Target, an SH3b domain-containing protein: MSTRIFARAALVGAGALALLGPFTAGTAAASATGEQGGARVLAAPYAVVPYETVNVRTGPGTSYGILATVPAGQPLGAYCWTRGERITDNGYSNDVWVKLLEGYVSAVYLKGDEYGDLPASARC

Starting design, a 66-residue minibinder: GKSYEYYFFYIEDDKVKLWEYESPFSYAAKEVEVTEEEQKALIEIAKSEGSYGNKKMYILEVEVNN

Modelled complex:
Amino acid sequence: MSTRIFARAALVGAGALALLGPFTAGTAAASATGEQGGARVLAAPYAVVPYETVNVRTGPGTSYGILATVPAGQPLGAYCWTRGERITDNGYSNDVWVKLLEGYVSAVYLKGDEYGDLPASARC
Amino acid sequence: GKSYEYYFFYIEDDKVKLWEYESPFSYAAKEVEVTEEEQKALIEIAKSEGSYGNKKMYILEVEVNN
């Protein structure tokens, strides 16, 4: 009957996220769920989805180092947007960069509108 | 101590897609097939967080006990 996810879902309490490198900011509350030995969930405020392989950079421009690459279609948790280097590519031109938990991705490569479907009010 | 596996799932149009992180310290992940039972469980997890919604991503830490 149960799968690994289904069985573990029965143990879920409310709680703050633990504990991944680019995913770990503000994670001190990982043990605050009131559940013992269960699964825990954190929702990022937003998600963005690249339509091609993208670089995650240390800042909002191509002069910043690359932390990782992410394939098309893999969702990324997102927090806010900022303006940075204008990128012109794939018939689009955009100076919006989306701040992930760790790093930045150019919105020119994201599905959705010019903000990767973040609200215009979600400026960093 | 305890061991953990890390996943994230993405909800769009009431459908769930699930990835497993290859490392807790990187963005690298592999998409994982989701059964209908797992999809239902993941939706209930998102609802218990009070954050269920379209085009939303959830990071899931799953304790592994042996």

The site includes a target strand from Gly38 to Ala43, the stretch from Ala44 to Val49, and a largely nonpolar patch formed by Val56, Ala68, Val70, Pro75, Leu76 and Leu100. The starting binder also touches the target's N-terminal segment. All structures and outcomes here come from computation, not from an assay.

Each mutant is built on the current lead and compared with it, beginning with the starting design. Substitutions are always in the binder.

## Mutant 1: Ser48Lys

Q: What is the expected effect of Ser48Lys on binding?

A: It is expected to diminish binding greatly. Ser48, in the binder's helix, has no stable contact with the target, yet with lysine there the binder cannot be placed confidently. The contacts do not explain why.

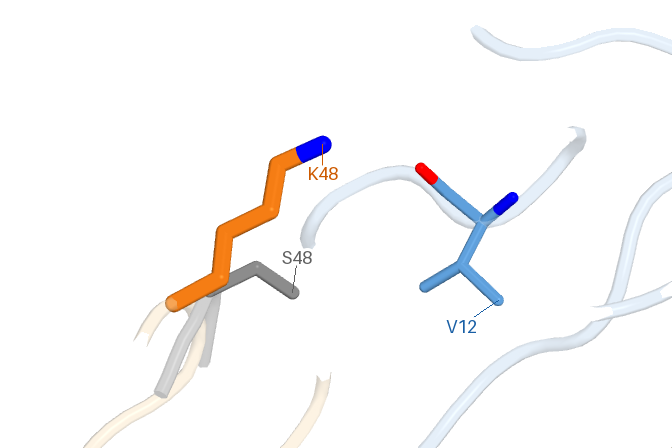
Ser48Lys overlaid on the earlier pose near target Val12, with the old side chain gray, the new one orange and target residues blue. Dashes in these pictures mark polar contacts in a single prediction; the text counts only contacts that most of the models share.

## Mutant 2: Tyr4Ala

Q: Would Tyr4Ala make the binder better?

A: Probably not; it looks far worse. Neither residue at this first-strand position holds a contact with the target, and binder Met57 even gains one with target Ala47. The ring may support the binder's own fold, though that is only an inference.

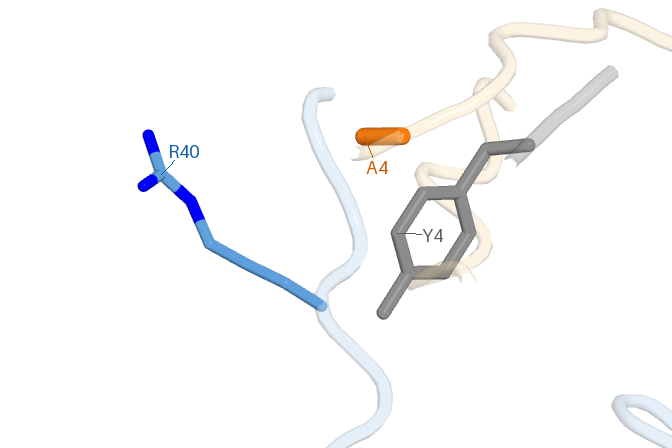
Tyr4Ala, shown with target Arg40.

## Mutant 3: Glu38Ile and Glu49Leu

Q: True or false: Glu38Ile with Glu49Leu is predicted to favor binding.

A: False; the pair is predicted to disfavor it strongly. In the binder's helix, Glu38 only grazes target Ile5, whereas Ile38 lies against target Arg8. Leu49 meets target Val41, as Glu49 does. Trading two charges for nonpolar side chains yields a different pose, and neither substitution can be blamed alone.

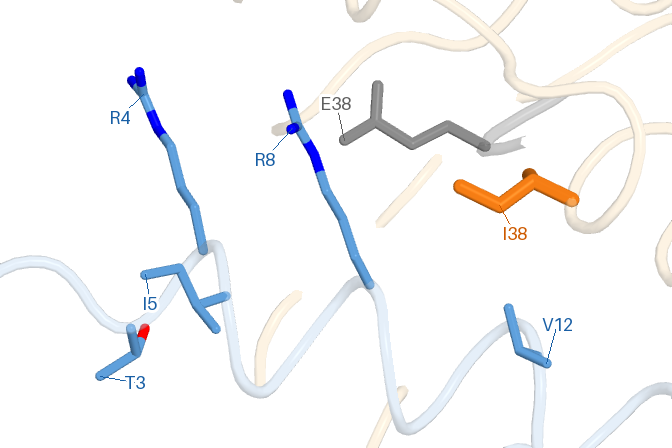
Glu38Ile among target Thr3, Arg4, Ile5, Arg8 and Val12.

## Mutant 4: Tyr10Leu

Q: How is Tyr10Leu expected to affect binding?

A: It is expected to weaken binding sharply. From the first strand, Tyr10 covers target Ala47, Val49 and Pro75; with leucine, no reliable pose emerges. Leucine is nonpolar too, but its shorter, branched shape may fit this surface poorly.

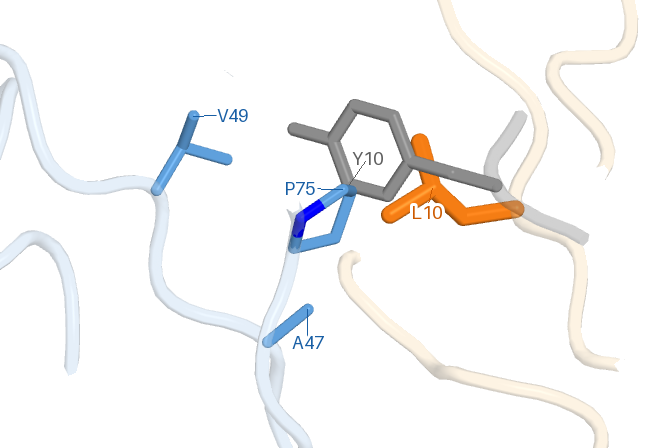
Tyr10Leu overlaid on the earlier pose, with target Ala47, Val49 and Pro75.

## Mutant 5: Leu42Ile

Q: Would Leu42Ile improve the binder?

A: Probably not; it looks much worse. Binder Leu42 rests against target Ile5, and the isoleucine mutant has no dependable placement. Isoleucine branches closer to the backbone, which may disturb the helix or its packing.

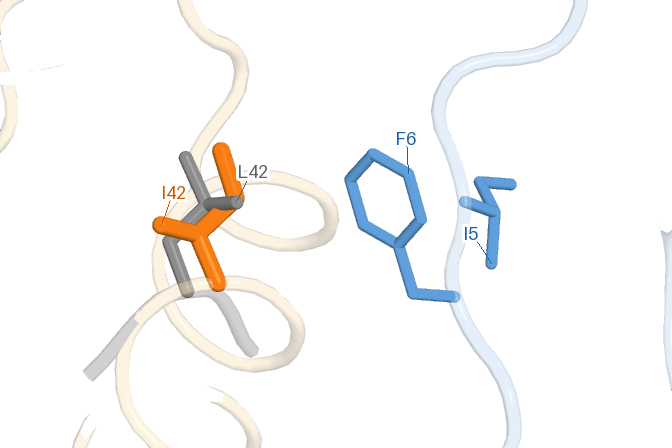
Leu42Ile beside target Ile5 and Phe6.

## Mutant 6: Lys56Arg

Q: True or false: Lys56Arg is predicted to favor binding.

A: True, and this mutant becomes the current lead. Lys56, in a binder loop, only brushes target Ala44 and Ala47. Arg56 hydrogen-bonds to the backbone of target Ala44 and lies against Tyr46. The charge is unchanged, so the gain plausibly comes from arginine's flat guanidinium group, which offers more hydrogen-bond donors and suits an aromatic neighbor.

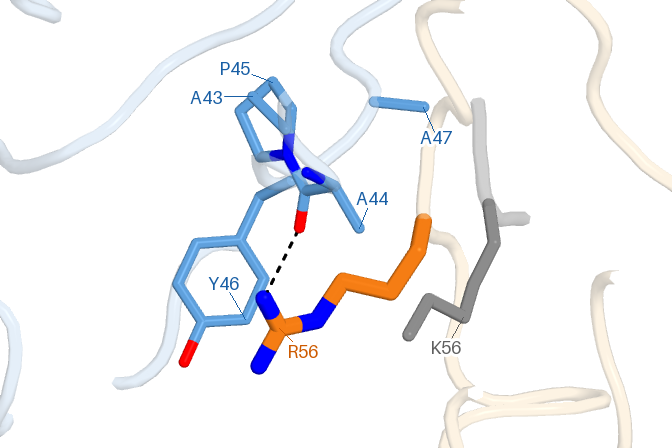
Lys56Arg along target Ala43 to Ala47.

## Mutant 7: Ser48Lys

Q: With Arg56 in place, what is the expected effect of Ser48Lys?

A: It is expected to reduce binding greatly. Like serine, the lysine finds no lasting partner on the target. The pose shifts and binder Phe25 picks up target Glu102, but the contacts leave the loss unexplained.

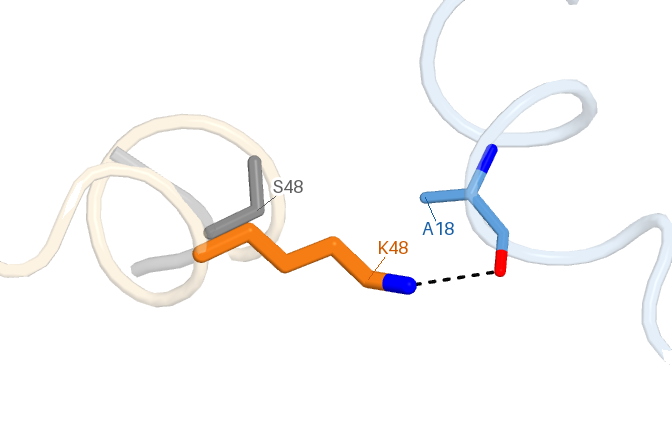
Ser48Lys near target Ala18, with the old binder overlaid on the new pose.

## Mutant 8: Tyr27Phe

Q: Would Tyr27Phe make the binder better?

A: Probably not; it looks about the same, so the current lead stays. From its loop, Tyr27 contacts target Val56, Ala68, Val70, Leu76 and Leu100, and hydrogen-bonds to the backbone of Glu102. Phenylalanine keeps the first three contacts and the hydrogen bond from its own backbone to target Gln74. The pose shifts, and binder Tyr7 leaves target Ile5. The hydroxyl appears dispensable.

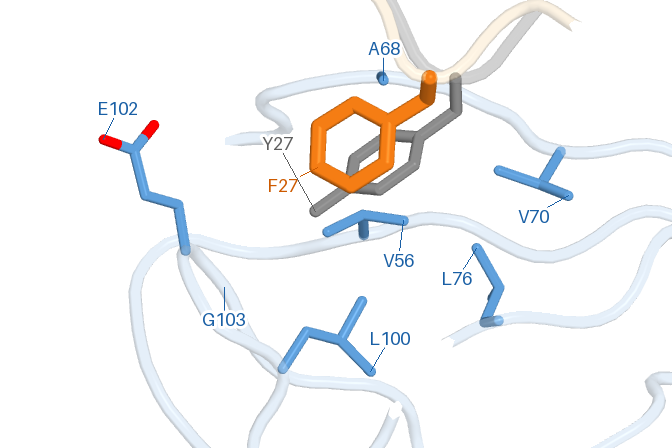
Tyr27Phe with target Val56, Ala68, Val70, Leu76, Leu100, Glu102 and Gly103.

## Mutant 9: Arg56Val and Ile59Leu

Q: True or false: Arg56Val with Ile59Leu is predicted to favor binding.

A: False; predicted binding is far poorer, with no trustworthy pose. Valine cannot reproduce arginine's side-chain hydrogen bonding. Ile59, in the third strand, pairs its backbone with target Leu42 and Ala43 and touches Leu42 and Pro45, and leucine is less inclined to form a strand. Either change could be responsible.

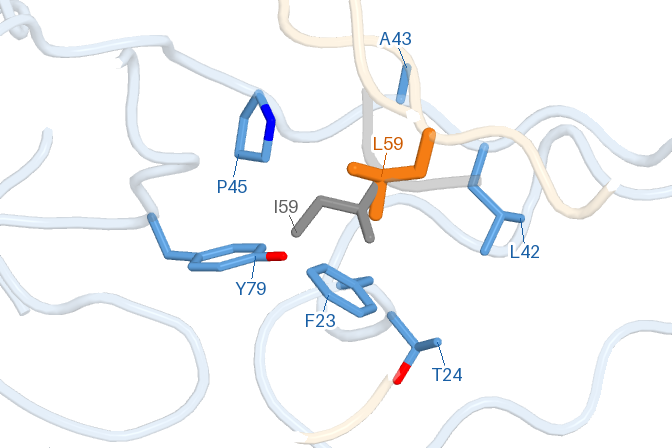
Ile59Leu with target Phe23, Thr24, Leu42, Ala43, Pro45 and Tyr79.

## Mutant 10: Tyr10Lys and Glu33Ala

Q: What should we expect from Tyr10Lys with Glu33Ala?

A: Binding is expected to fall steeply. In the current lead, Tyr10 leans on target Pro75, while Glu33 sits in a loop with no regular target contact. The mutant cannot be positioned with confidence. A charge may be unwelcome beside that nonpolar proline, but the two substitutions are not separated.

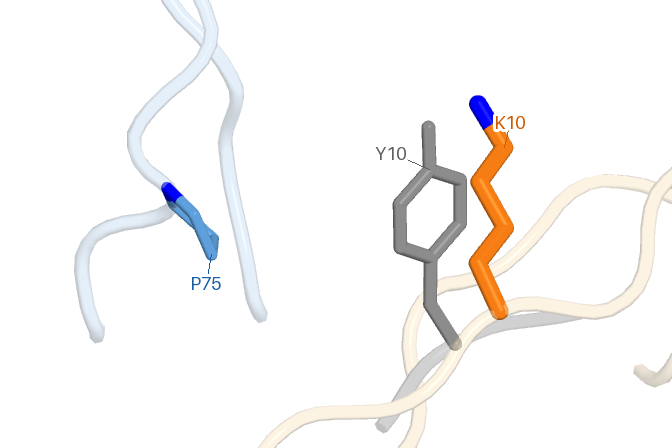
Tyr10Lys next to target Pro75.

## Mutant 11: Tyr27Trp

Q: Would Tyr27Trp give a better binder?

A: Probably not; it looks essentially unchanged and is not carried forward. In a shifted pose, tryptophan keeps target Val56, Ala68, Leu76 and the hydrogen bond to Gln74. It loses Val70 and Leu100, and touches Glu102 without hydrogen-bonding to it. This patch seems to accept aromatic rings of different sizes.

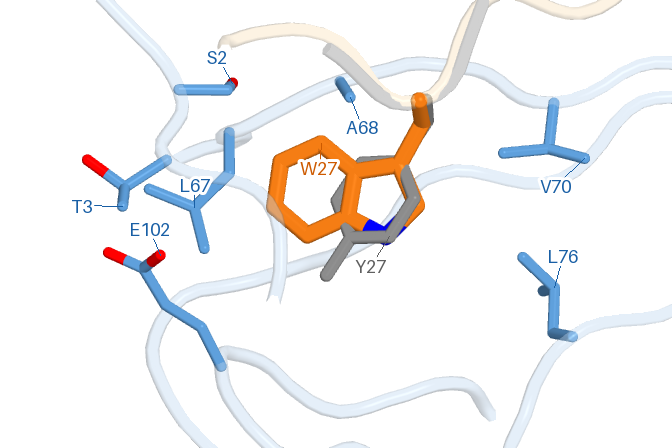
Tyr27Trp with target Ala68, Val70, Leu76 and Glu102, the old binder overlaid on the new pose.

## Mutant 12: Tyr10Met and Trp19Tyr

Q: True or false: Tyr10Met with Trp19Tyr is predicted to favor binding.

A: True, and both join Arg56 in the current lead. Met10 reaches target Val49 as well as Pro75, while Tyr19, in the second strand, keeps tryptophan's contacts with target Gln74 and Pro75. The pose shifts, and binder Tyr7 loses target Ile5. Flexible, unbranched methionine may settle where leucine cannot, but neither substitution earns the credit alone.

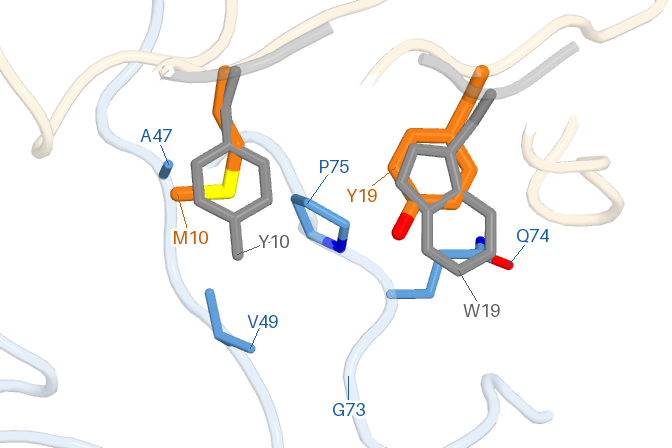
Tyr10Met and Trp19Tyr with target Ala47, Val49, Gly73, Gln74 and Pro75.

## Mutant 13: Glu63Arg

Q: What is the expected effect of Glu63Arg?

A: It is expected to diminish binding severely, leaving the pose uncertain. Glu63, in the third strand, forms a backbone hydrogen bond with target Gly38. Arginine could make the same bond, so that contact does not account for the loss. Reversing the charge on a strand that passes target Arg40 might.

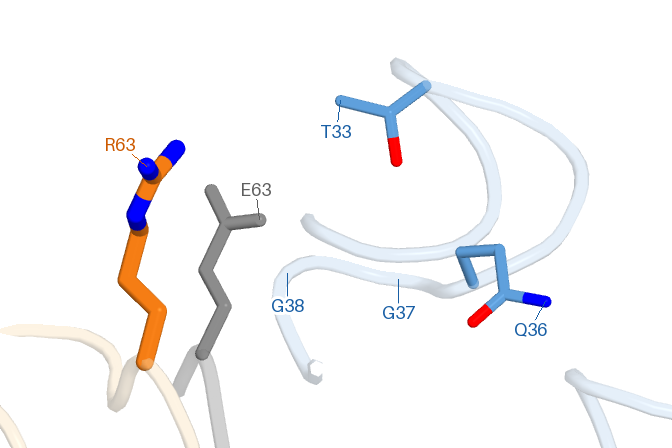
Glu63Arg near target Thr33, Gln36, Gly37 and Gly38.

## Mutant 14: Tyr7Pro and Arg56His

Q: Would Tyr7Pro with Arg56His improve the binder?

A: Probably not; it looks far worse, and no convincing pose is found. Tyr7 only skims target Ser2, but proline lacks a backbone NH and could disrupt the first strand. Histidine may be too short to replace arginine against target Ala44 and Tyr46. Their effects cannot be told apart.

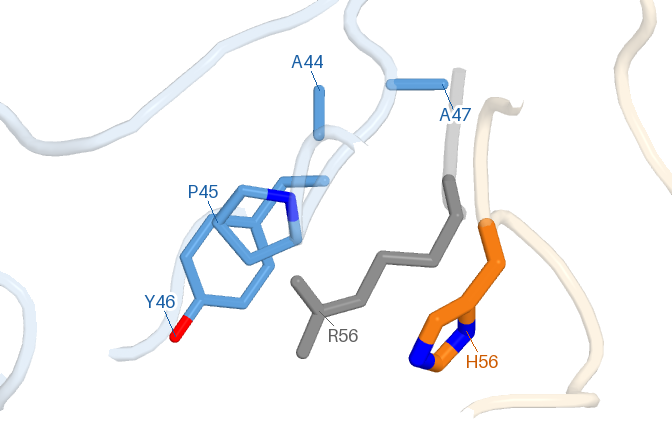
Arg56His with target Ala44, Pro45, Tyr46 and Ala47.

## Mutant 15: Ala29Arg

Q: True or false: Ala29Arg is predicted to favor binding.

A: False; it is predicted to disfavor binding heavily. Ala29, in the loop carrying Tyr27, makes only glancing contact with target Gln74. With arginine the binder's placement becomes unreliable, perhaps because a long, charged side chain crowds that loop.

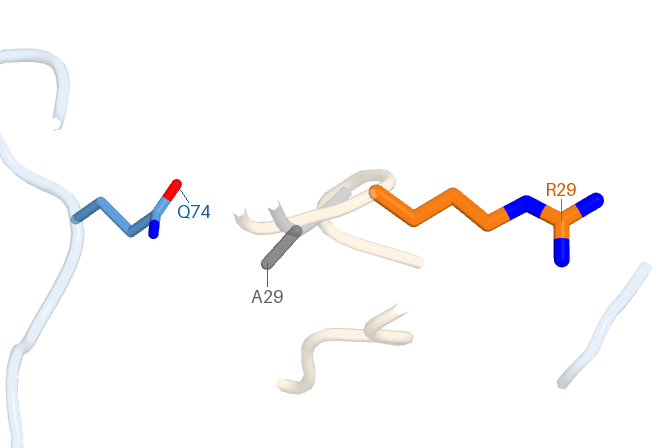
Ala29Arg overlaid on the earlier pose beside target Gln74.

## Mutant 16: Tyr7Phe

Q: How is Tyr7Phe expected to affect binding?

A: It is expected to have little effect, and is not kept. Phe7 trades tyrosine's faint touch on target Ser2 for contacts with Ala7 and Arg8. Binder Glu5, Lys55 and Val62 gain target Thr3, Asp117 and Leu11, respectively, while binder Tyr19 loses Gln74. Added contacts need not mean a better design.

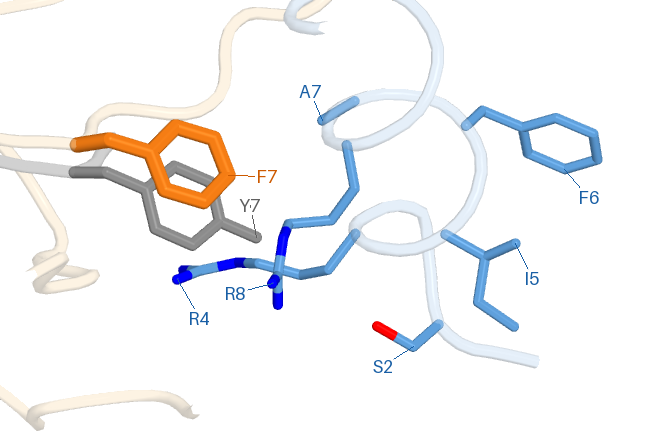
Tyr7Phe with target Ser2 and Arg4 to Arg8.

## Mutant 17: Glu38Thr

Q: Would Glu38Thr make the binder better?

A: Probably not; it looks much the same, and the current lead stands. Glu38 just grazes target Ser2 and Arg4, and in a shifted pose Thr38 just grazes Ala10. This helix position seems peripheral, with no need for a negative charge.

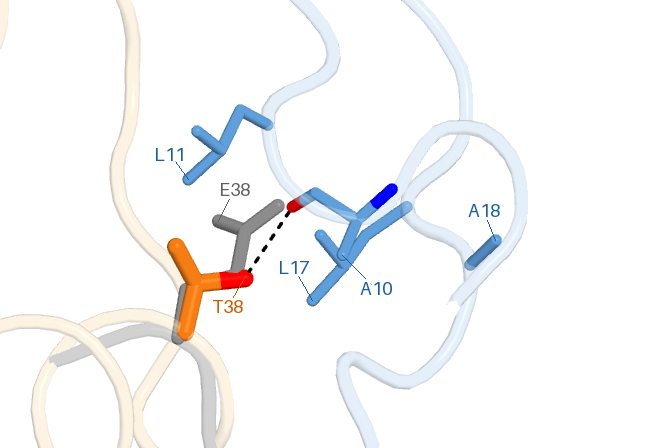
Glu38Thr with target Ala10, Leu11, Leu17 and Ala18, the old binder overlaid on the new pose.

## What this target wants

The best design is mutant 12, carrying Tyr10Met, Trp19Tyr and Lys56Arg. It is predicted to bind far better than the start, with a confidently modelled interface.

Final sequence: GKSYEYYFFMIEDDKVKLYEYESPFSYAAKEVEVTEEEQKALIEIAKSEGSYGNKRMYILEVEVNN

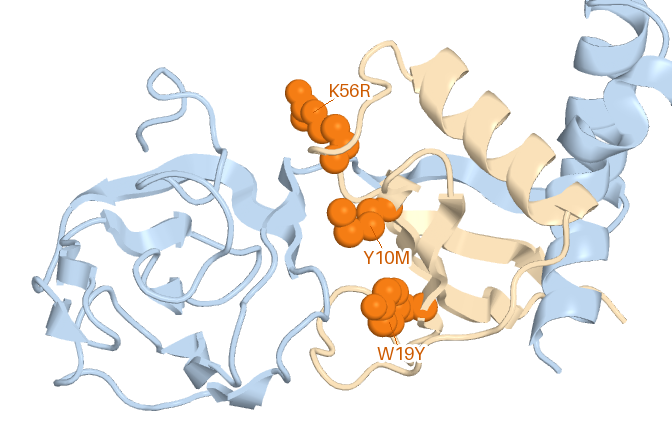
The final complex, with the target pale blue, the binder pale orange and side chains that differ from the start as orange spheres.

The predictions favor a binder that pairs backbone to backbone with the target from Gly38 to Ala47, using binder Lys55, Met57, Ile59, Glu61 and Glu63. Glu61 adds a salt bridge to target Arg40. They favor arginine at binder position 56, where it meets target Ala44 and Tyr46.

They also favor nonpolar cover around target Pro75, supplied by binder Phe8, Met10, Tyr19 and Met57, with Met10 and Tyr19 supported only as a pair. At position 27, tyrosine, phenylalanine and tryptophan serve about equally against target Val56 and Ala68. Extra contacts with the target's N-terminal segment bring no predicted gain.

The substitutions to avoid are leucine at binder position 10, isoleucine at 42, lysine at 48, arginine at 29 or 63, and alanine at 4. Positions 4 and 48 hold no stable target contact, so the predictions favor care even with residues that seem idle at the interface.